# Mutational analysis of an antibody Fv modelled against LsrG

The target was the bacterial autoinducer 2 (AI-2) modifying protein LsrG: MLIVHCNVHTTPDGVGAFKAASLANAEASRLEPGVEVFELIQSDEDPTVFCLVEHYTDPADLEFHKTQKHYLVWREAVADLMAEPRRTVKYHRV

The starting antibody Fv was: VH: EVQLLESGGGLVQPGGSLRLSCAASGFTLSDGYMNWVRQAPGKGLEWVSSIEPVGDETYYADSVKGRFTISRDNSKNTLYLQMNSLRAEDTAVYYCAGYGEDVFKEVWGQGTTVTVSS VL: DIQMTQSPSSLSASVGDRVTITCRSSQRIVLWLNWYQQKPGKAPKLLIFVAVVLRSGVPSRFRGSGSETDFTLTISGLQPEDSATYYCQQNRPYPETFGGGTKVEIK

The predicted pose of the binder on its target:
Amino acid sequence: MLIVHCNVHTTPDGVGAFKAASLANAEASRLEPGVEVFELIQSDEDPTVFCLVEHYTDPADLEFHKTQKHYLVWREAVADLMAEPRRTVKYHRV
Amino acid sequence: EVQLLESGGGLVQPGGSLRLSCAASGFTLSDGYMNWVRQAPGKGLEWVSSIEPVGDETYYADSVKGRFTISRDNSKNTLYLQMNSLRAEDTAVYYCAGYGEDVFKEVWGQGTTVTVSS
Amino acid sequence: DIQMTQSPSSLSASVGDRVTITCRSSQRIVLWLNWYQQKPGKAPKLLIFVAVVLRSGVPSRFRGSGSETDFTLTISGLQPEDSATYYCQQNRPYPETFGGGTKVEIK
């Protein structure tokens, strides 16, 4: 199992649009056969700080996810909503 | 510069066939989600067909199923629409459009005109 | 299949006006709605996607809103260059479908 945390800091103006785009992406992503978890979470302390929590059965399923229309649309949609480049961190279950 | 350029349109009789091409430059088609969209004279936009990057899964509007085939040739970086059993209602400007992993924005071609007339 | 119903089919407005175009889907869709602008003889241009996200380089006078079945494109402070036909599109699930279009003319 591959676990991915996609950490995002939005612009103040980008909070609403980022949330909408990322919830739509998450719903579509959960239908992918190799995705076990795909959730958007928001910081209680800072409303501009989010994380996409993604669990893949296999590393190849992450590569499949990146070919999907919902991913490509999301990538374009959020590019200008981020205050800084997103930071993606990979984990494995211990 | 990313560009999509359609070609292969023309005048054809009902029941005839045409193959449209969409040549990509600055854009790798094999990694792309690609579409054909058409617009009849004085009418709105109509989605025709899509091809997805993984597995080359294809999808068609009901109005063209069984008559049209979307495909791509990776060696030529070109998308195709094979149109068979053409009808007068297939008369339109045909656009190709799409996304790719190495292109962050949706790209549209300028269109090619197909006229189906006796 | 999901049908997209746009209204009005056309409108005429003055520079500086606020105009509103609506798009209704026959079934609930989860924000998978685009808005395109098309000028005569040109390919469509994507303005808004995921119902509410303004594409980079599109003027801030354009706004998308709505969810589920009812979606709206709003132009606040209409400009001469906004004279065009506008289309909504749902693009999930297949088959993808467009609205009938709304022609916006400047008085």
């Amino acid at each position: 199992m591959l676990i991915v945390h996609c950490n995002v800091h939005t612009t103040p103006d980008g909070v609403g649009a980022f949330k909408a785009a990322s919830l739509a992406n998450a719903e579509a992503s959960r239908l992918e056969p190799g995705v076990e978890v795909f959730e958007l979470i928001q910081s209680d302390e800072d409303p501009t700080v989010f994380c996409l929590v993604e669990h893949y059965t296999d590393p190849a399923d992450l590569e499949f996810h990146k070919t999907q229309k919902h991913y490509l649309v999301w990538r374009e949609a959020v590019a200008d909503l981020m205050a800084e480049p997103r930071r993606t961190v990979k984990y494995h279950r211990v | 510069e990313v560009q999509l350029l359609e070609s292969g349109g023309g005048l054809v009789q009902p029941g005839g066939s045409l193959r449209l091409s969409c040549a990509a430059s600055g854009f790798t088609l094999s990694d792309g989600y690609m579409n054909w969209v058409r617009q009849a004279p004085g009418k709105g936009l109509e989605w025709v067909s899509s091809i997805e990057p993984v597995g080359d899964e294809t999808y068609y509007a009901d109005s063209v199923k069984g008559r049209f085939t979307i495909s791509r040739d990776n060696s030529k970086n070109t998308l195709y629409l094979q149109m068979n059993s053409l009808r007068a209602e297939d008369t339109a400007v045909y656009y190709c459009a799409g996304y790719g992993e190495d292109v962050f924005k949706e790209v549209w071609g300028q269109g090619t005109t197909v006229t189906v007339s006796s | 299949d999901i049908q997209m119903t746009q209204s009005p089919s056309s409108l005429s407005a003055s520079v500086g006006d606020r105009v509103t175009i609506t798009c209704r889907s026959s079934q609930r869709i989860v924000l998978w709605l685009n808005w395109y602008q098309q000028k005569p003889g040109k390919a469509p241009k994507l303005l808004i996607f995921v119902a509410v996200v303004l594409r980079s380089g599109v003027p801030s006078r354009f706004r998308g809103s709505g969810s589920e079945t009812d979606f709206t494109l709003t132009i606040s402070g209409l400009q001469p260059e906004d004279s065009a036909t506008y289309y909504c599109q749902q693009n999930r699930p297949y088959p993808e479908t467009f609205g009938g279009g709304t022609k916006v003319e400047i008085k």

The site lay on target helices. In the starting model, the light chain covered Ala20, Ala21, Ala24, Glu27 and Ala28, the heavy chain reached Phe64, Thr67, Leu72 and Arg75, and both met Lys69, Val73 and Glu76. All structures and binding changes came from computation, not experiment.

Antibody residues are marked heavy or light and numbered sequentially along each chain; unmarked residues belong to the target. Each mutant was compared with the parent sequence, the best design up to that point.

## 1. Heavy Tyr99His and light Val50Ala

Mutating heavy tyrosine 99 to histidine and light valine 50 to alanine was computed to be strongly unfavorable. The tyrosine had lain against Leu72, Val73 and Glu76, hydrogen bonding to the last, while the valine had covered Ala21. Both replacements were smaller, but the mutant could not be placed reliably on the target, so its contacts offered no explanation. The parent sequence was kept.

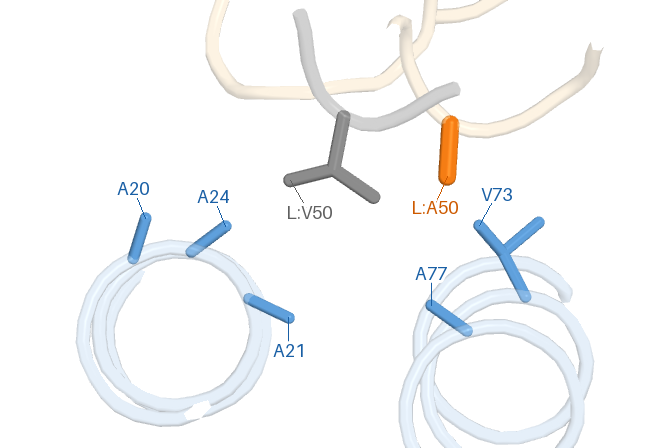
Light Val50Ala near Ala21, with the old side chain gray, the new one orange and target residues blue. In every panel, a dashed line is a polar contact in that particular model; some don't hold up in repeat predictions, and the text doesn't count them.

## 2. Light Leu31Tyr

Light leucine 31 to tyrosine was computed to be favorable and was carried forward. Leucine had touched Ala20 and Ala24, whereas tyrosine rested on Ala20 alone. Light Val52 gained contact with Ala17, and light Asn91 with Lys69. Alanines leave a helix face open to a flat ring, which may have seated the light chain better.

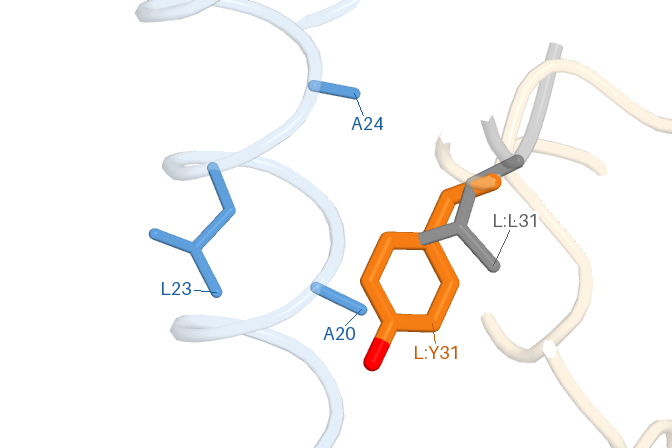
Light Leu31Tyr beside Ala20, Leu23 and Ala24.

## 3. Heavy Pro53Leu and Tyr99Gln, light Tyr31Phe and Arg92Met

This mutant combined heavy proline 53 to leucine, heavy tyrosine 99 to glutamine, light tyrosine 31 to phenylalanine and light arginine 92 to methionine. The computed effect was favorable, and it became the parent sequence.

Heavy Gln99 gave up Val73 and Glu76 but hydrogen bonded to the Leu72 backbone. Heavy Leu53 lost the proline's contact with Thr67, which instead touched heavy Asp31 and formed a backbone hydrogen bond with heavy Gly32. Light Phe31 stayed on Ala20. Light position 92 moved from Ala28 to Lys69, where an uncharged side chain plausibly avoided repulsion. No single mutation could be credited.

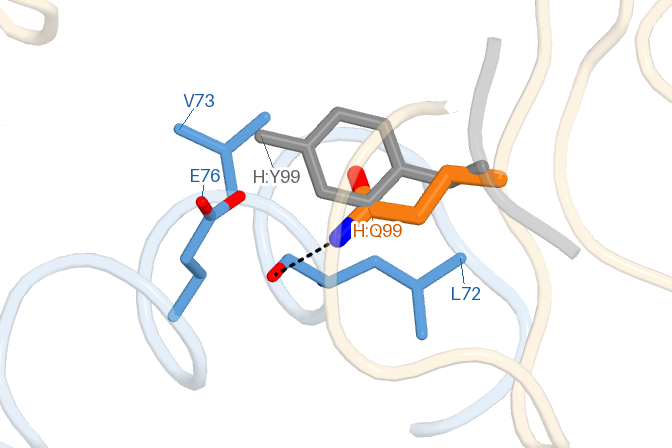
Heavy Tyr99Gln beside Leu72, Val73 and Glu76.

## 4. Light Phe31Trp, Phe49Gly, Val53Ile and Tyr94Trp

Changing light phenylalanine 31 to tryptophan, phenylalanine 49 to glycine, valine 53 to isoleucine and tyrosine 94 to tryptophan was computed to be highly unfavorable, and the mutant was dropped. Light Ile53 reached Ala17 and Ala21 as well as Ala77, light Trp94 met Lys69, and light Trp31 shifted from Ala20 to Ala24. However, glycine removed the ring covering Val73, Glu76 and Ala77, and heavy-chain contacts with Phe64 and Thr67 were lost. The missing ring was a plausible, unisolated cause.

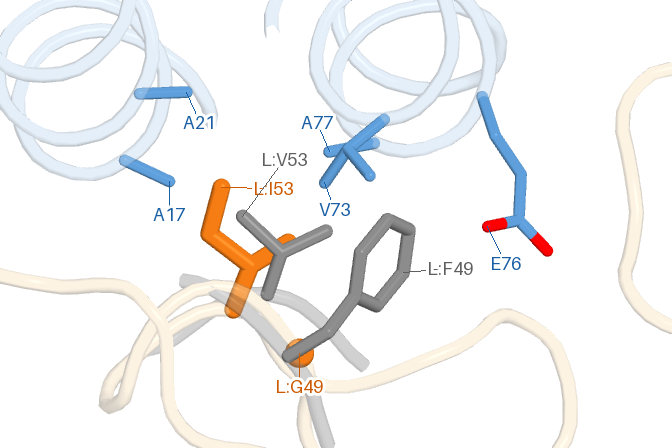
Light Val53Ile and Phe49Gly among Ala17, Ala21, Val73, Glu76 and Ala77.

## 5. Heavy Glu52Gly

Heavy glutamate 52 to glycine was computed to be unfavorable and was not retained. The glutamate had only grazed Lys69, and glycine made no lasting contact. Yet the backbone hydrogen bonds from heavy Gly32 to Thr67 and heavy Gly100 to Arg75 disappeared. The glutamate may have helped position the loops or offered a complementary charge near the lysine.

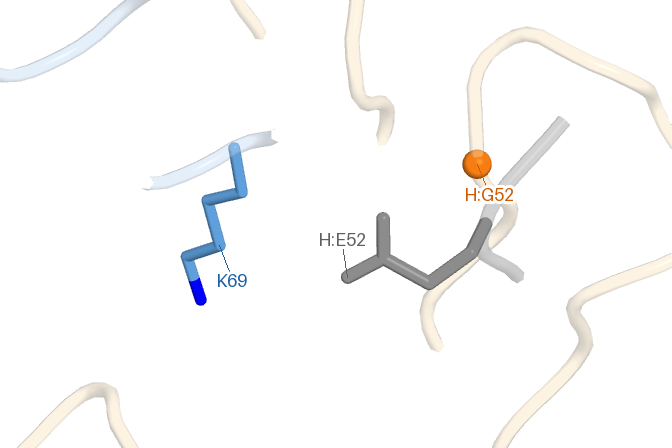
Heavy Glu52Gly near Lys69.

## 6. Heavy Glu101Val and light Phe31Tyr

Heavy glutamate 101 to valine, together with light phenylalanine 31 to tyrosine, gave a favorable computed change, and both were adopted. The glutamate had touched Lys66 and Thr67 but sat near the like charge of Glu63. Valine removed that charge while keeping the Thr67 contact and the backbone hydrogen bond to Arg75. Light Tyr31 extended from Ala20 to Leu23, and light Trp32 gained a hydrogen bond to the Ala24 backbone. Relieved repulsion and a better light-chain fit could each have contributed.

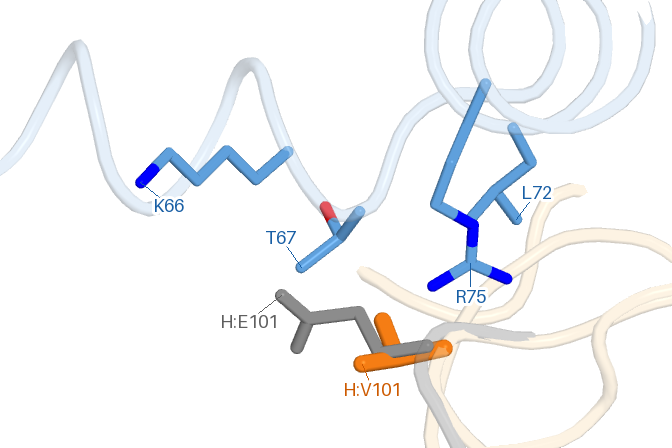
Heavy Glu101Val with Lys66, Thr67, Leu72 and Arg75.

## 7. Light Asn91Thr and Met92Tyr

Light asparagine 91 to threonine with light methionine 92 to tyrosine was computed to be roughly neutral, leaving the parent sequence in place. Threonine preserved the hydrogen bond to Lys69, which used the antibody backbone. Tyrosine kept Ala28 and exchanged Lys69 for Glu27. Light Trp32 gained a hydrogen bond to Glu27 while heavy Gln99 lost its bond to Leu72, so gains and losses may have cancelled.

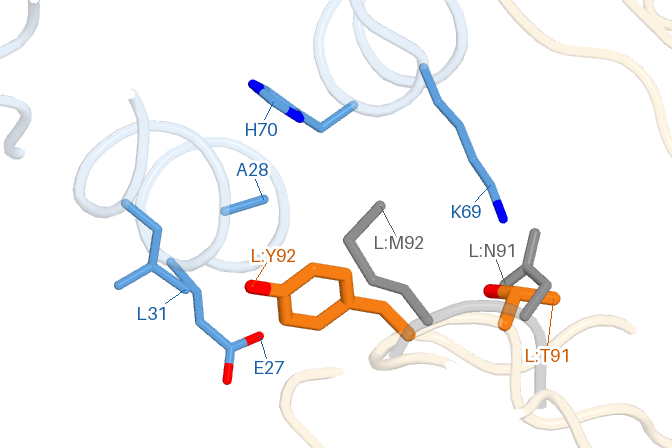
Light Met92Tyr and Asn91Thr near Glu27, Ala28, Lys69 and His70.

## 8. Heavy Glu52Asp, Val54Ile and Val101Ile, light Tyr31Pro

Heavy glutamate 52 to aspartate, valine 54 to isoleucine and valine 101 to isoleucine were combined with light tyrosine 31 to proline. The set was computed to be very unfavorable and was discarded. Heavy Asp52 fell short of Lys69, heavy Ile54 lacked the Phe64 contact, and heavy Ile101 moved from Thr67 to Leu72. Light Pro31 left Ala20 and Leu23 and only brushed Ala24. Hydrogen bonds to the Thr67 and Ala24 backbones also vanished, suggesting that both chains were unsettled.

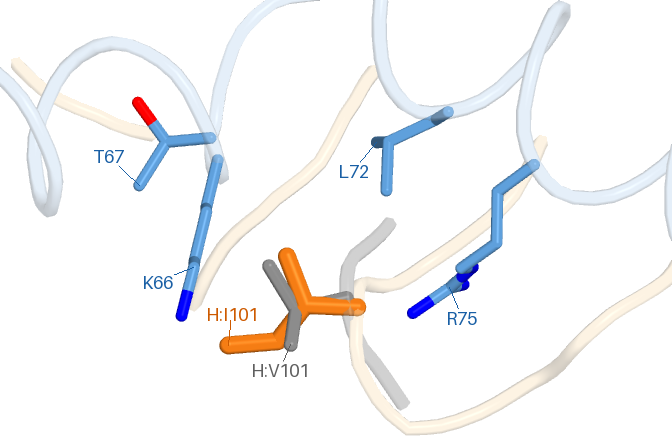
Heavy Val101Ile with Lys66, Thr67, Leu72 and Arg75.

## 9. Heavy Glu52Tyr and Val54Ile, light Tyr31Phe and Val53Glu

Heavy glutamate 52 to tyrosine and valine 54 to isoleucine, with light tyrosine 31 to phenylalanine and valine 53 to glutamate, were together computed to be strongly unfavorable. None was kept. Heavy Ile54 and light Phe31 held their predecessors' contacts, heavy Tyr52 met Gln68 and Lys69, and light Glu53 added Leu81 to Ala77. The contacts alone did not explain the decline. Placing a carboxylate against nonpolar residues, or removing one near Lys69, may have been costly.

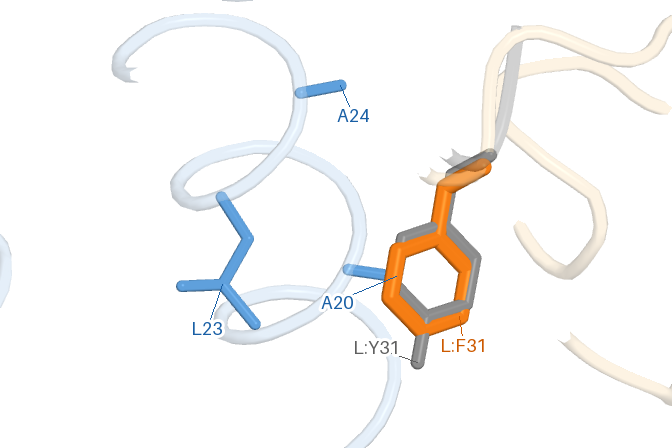
Light Tyr31Phe beside Ala20, Leu23 and Ala24.

## 10. Heavy Phe104Ala and light Val52Asp

A large unfavorable change was computed for heavy phenylalanine 104 to alanine with light valine 52 to aspartate, so the parent sequence stood. The phenylalanine had spanned Arg75, Glu76 and Ala79, whereas alanine scarcely reached the first two. Light Asp52 stayed against Ala17, bringing a charge to a methyl group that could not compensate it. Either change could have accounted for the loss.

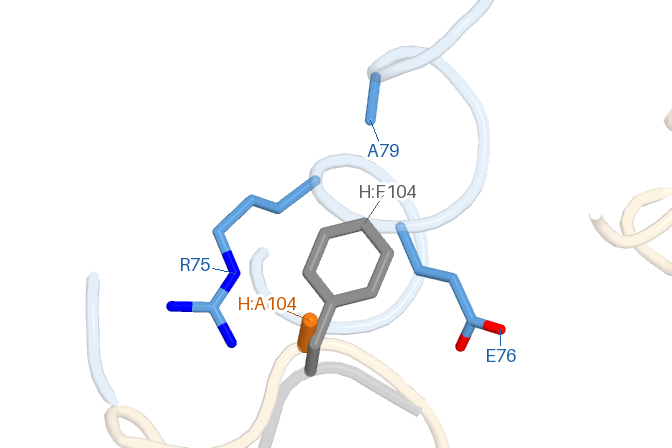
Heavy Phe104Ala facing Arg75, Glu76 and Ala79.

## 11. Heavy Gly32Ile and light Tyr31Trp

Heavy glycine 32 to isoleucine plus light tyrosine 31 to tryptophan was computed to be markedly unfavorable and was set aside. Heavy position 32 lost its backbone hydrogen bond with Thr67, perhaps because a branched side chain prevented close approach. Heavy Asp31 also left Thr67, and heavy Gln99 switched from Leu72 to Glu76. Light Trp31 kept Ala20 but traded Leu23 for Ala24. The two effects were not separated.

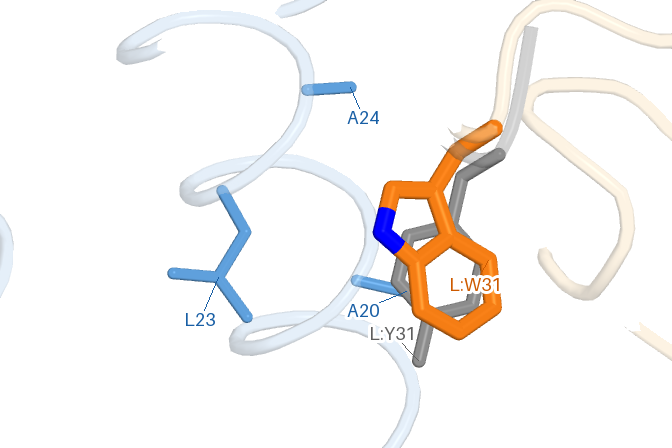
Light Tyr31Trp beside Ala20, Leu23 and Ala24.

## 12. Light Trp32Phe

Light tryptophan 32 to phenylalanine was computed to be unfavorable, and tryptophan was retained. It had bridged Ala24, His70 and Val73 and hydrogen bonded to the Ala24 backbone. Phenylalanine kept Ala24 and His70 and added Ala28, but lost Val73 and, lacking the indole NH, the hydrogen bond. Both ring size and the donor probably mattered.

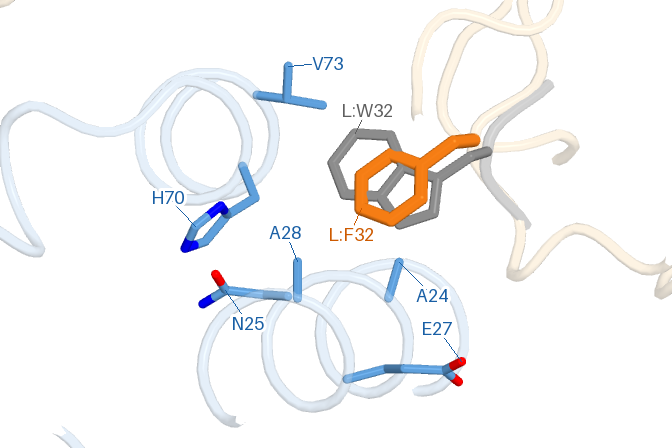
Light Trp32Phe among Ala24, Ala28, His70 and Val73.

## 13. Heavy Gly100Asn and Val101Phe

The computed effect of heavy glycine 100 to asparagine with heavy valine 101 to phenylalanine was unfavorable, and neither was adopted. Heavy positions 100, 101 and 103 all lost their backbone hydrogen bonds to Arg75, and heavy Phe101 lay on Leu72 instead of Thr67. The larger side chains probably disturbed the loop shape that presented its backbone to the arginine.

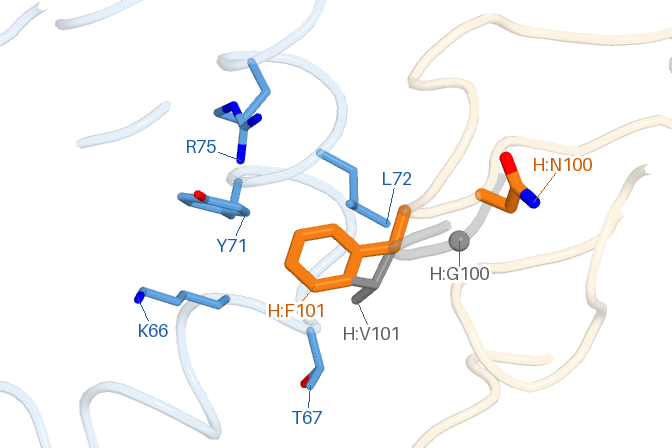
Heavy Val101Phe and Gly100Asn near Thr67, Leu72 and Arg75.

## 14. Light Val30Ser

Light valine 30 to serine made little computed difference and was not carried forward. Valine had rested against Glu27, while serine only skimmed Ala24 and Glu27. Light Trp32 lost its hydrogen bond to Ala24 without an evident penalty, suggesting that this bond alone did not explain the preference for tryptophan.

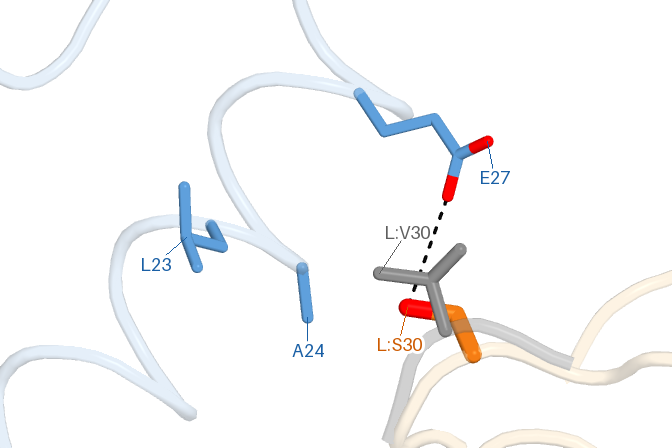
Light Val30Ser near Leu23, Ala24 and Glu27.

## 15. Light Asn91Tyr

Replacing light asparagine 91 with tyrosine was computed to be unfavorable, so asparagine remained. The ring touched Lys69, but the backbone hydrogen bond to that residue was lost, as were the bonds from heavy Gln99 to Leu72 and heavy Gly100 to Arg75. Since threonine had been tolerated in mutant 7, bulk was the likely problem.

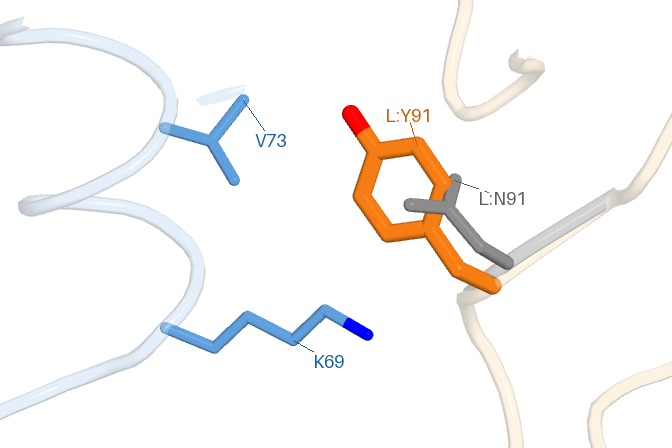
Light Asn91Tyr near Lys69 and Val73.

## 16. Light Met92Tyr

On its own, light methionine 92 to tyrosine was computed to be essentially neutral, and the parent sequence was unchanged. Tyrosine again kept Ala28 and exchanged Lys69 for Glu27, apparently an even trade. Comparison with mutant 7 implied that light Thr91 had also had little effect there.

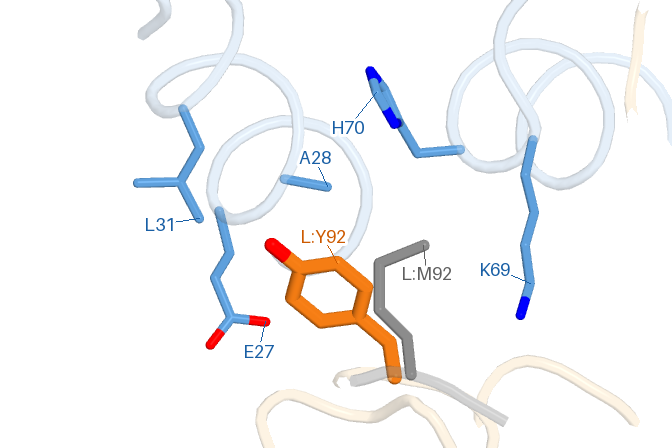
Light Met92Tyr near Glu27, Ala28 and Lys69.

## Final design and requirements of the site

The best design overall was mutant 6: VH: EVQLLESGGGLVQPGGSLRLSCAASGFTLSDGYMNWVRQAPGKGLEWVSSIELVGDETYYADSVKGRFTISRDNSKNTLYLQMNSLRAEDTAVYYCAGQGVDVFKEVWGQGTTVTVSS VL: DIQMTQSPSSLSASVGDRVTITCRSSQRIVYWLNWYQQKPGKAPKLLIFVAVVLRSGVPSRFRGSGSETDFTLTISGLQPEDSATYYCQQNMPYPETFGGGTKVEIK

It carried heavy Leu53, Gln99 and Val101 and light Tyr31 and Met92. Its predicted binding was far more favorable than that of the starting Fv, and its interface was modelled with confidence.

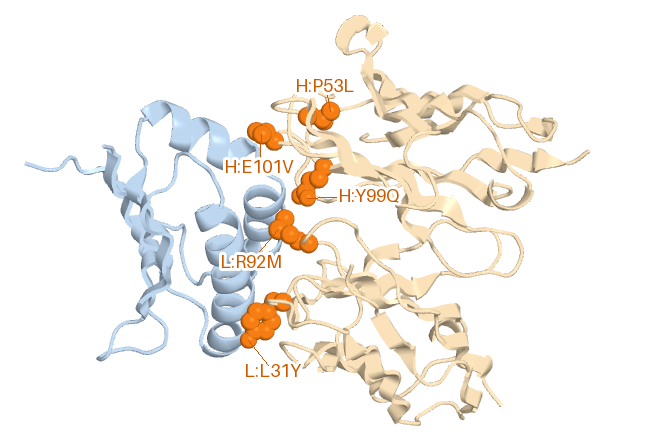
The final complex, with the target pale blue, the antibody pale orange and side chains differing from the start as orange spheres.

On the light chain, the predictions favored aromatic and nonpolar cover for the alanine-rich helix faces. Single mutations supported light Tyr31, over Ala20 and Leu23, and light Trp32, between Ala24, His70 and Val73. Combined mutants were consistent with keeping light Phe49 and valines at light positions 50, 52 and 53. Light position 91 suited a compact residue that let its backbone bond to Lys69, while light positions 30 and 92 tolerated change. Salt bridges from light Arg55 to Glu76 and light Glu96 to Lys69 were present in both starting and final models but were not tested.

On the heavy chain, the predictions favored close backbone approach: heavy Gly32 at Thr67, and heavy Gly100, a small uncharged Val101 and Val103 at Arg75. Heavy Gln99 bonded to the Leu72 backbone and heavy Phe104 covered Arg75, Glu76 and Ala79, although neither was tested alone. Heavy Glu52 was preferred to glycine despite its marginal contact.

Overall, the predictions argued against removing the large interface rings, crowding the backbone hydrogen bonds, or placing acidic side chains against nonpolar patches or near Glu63.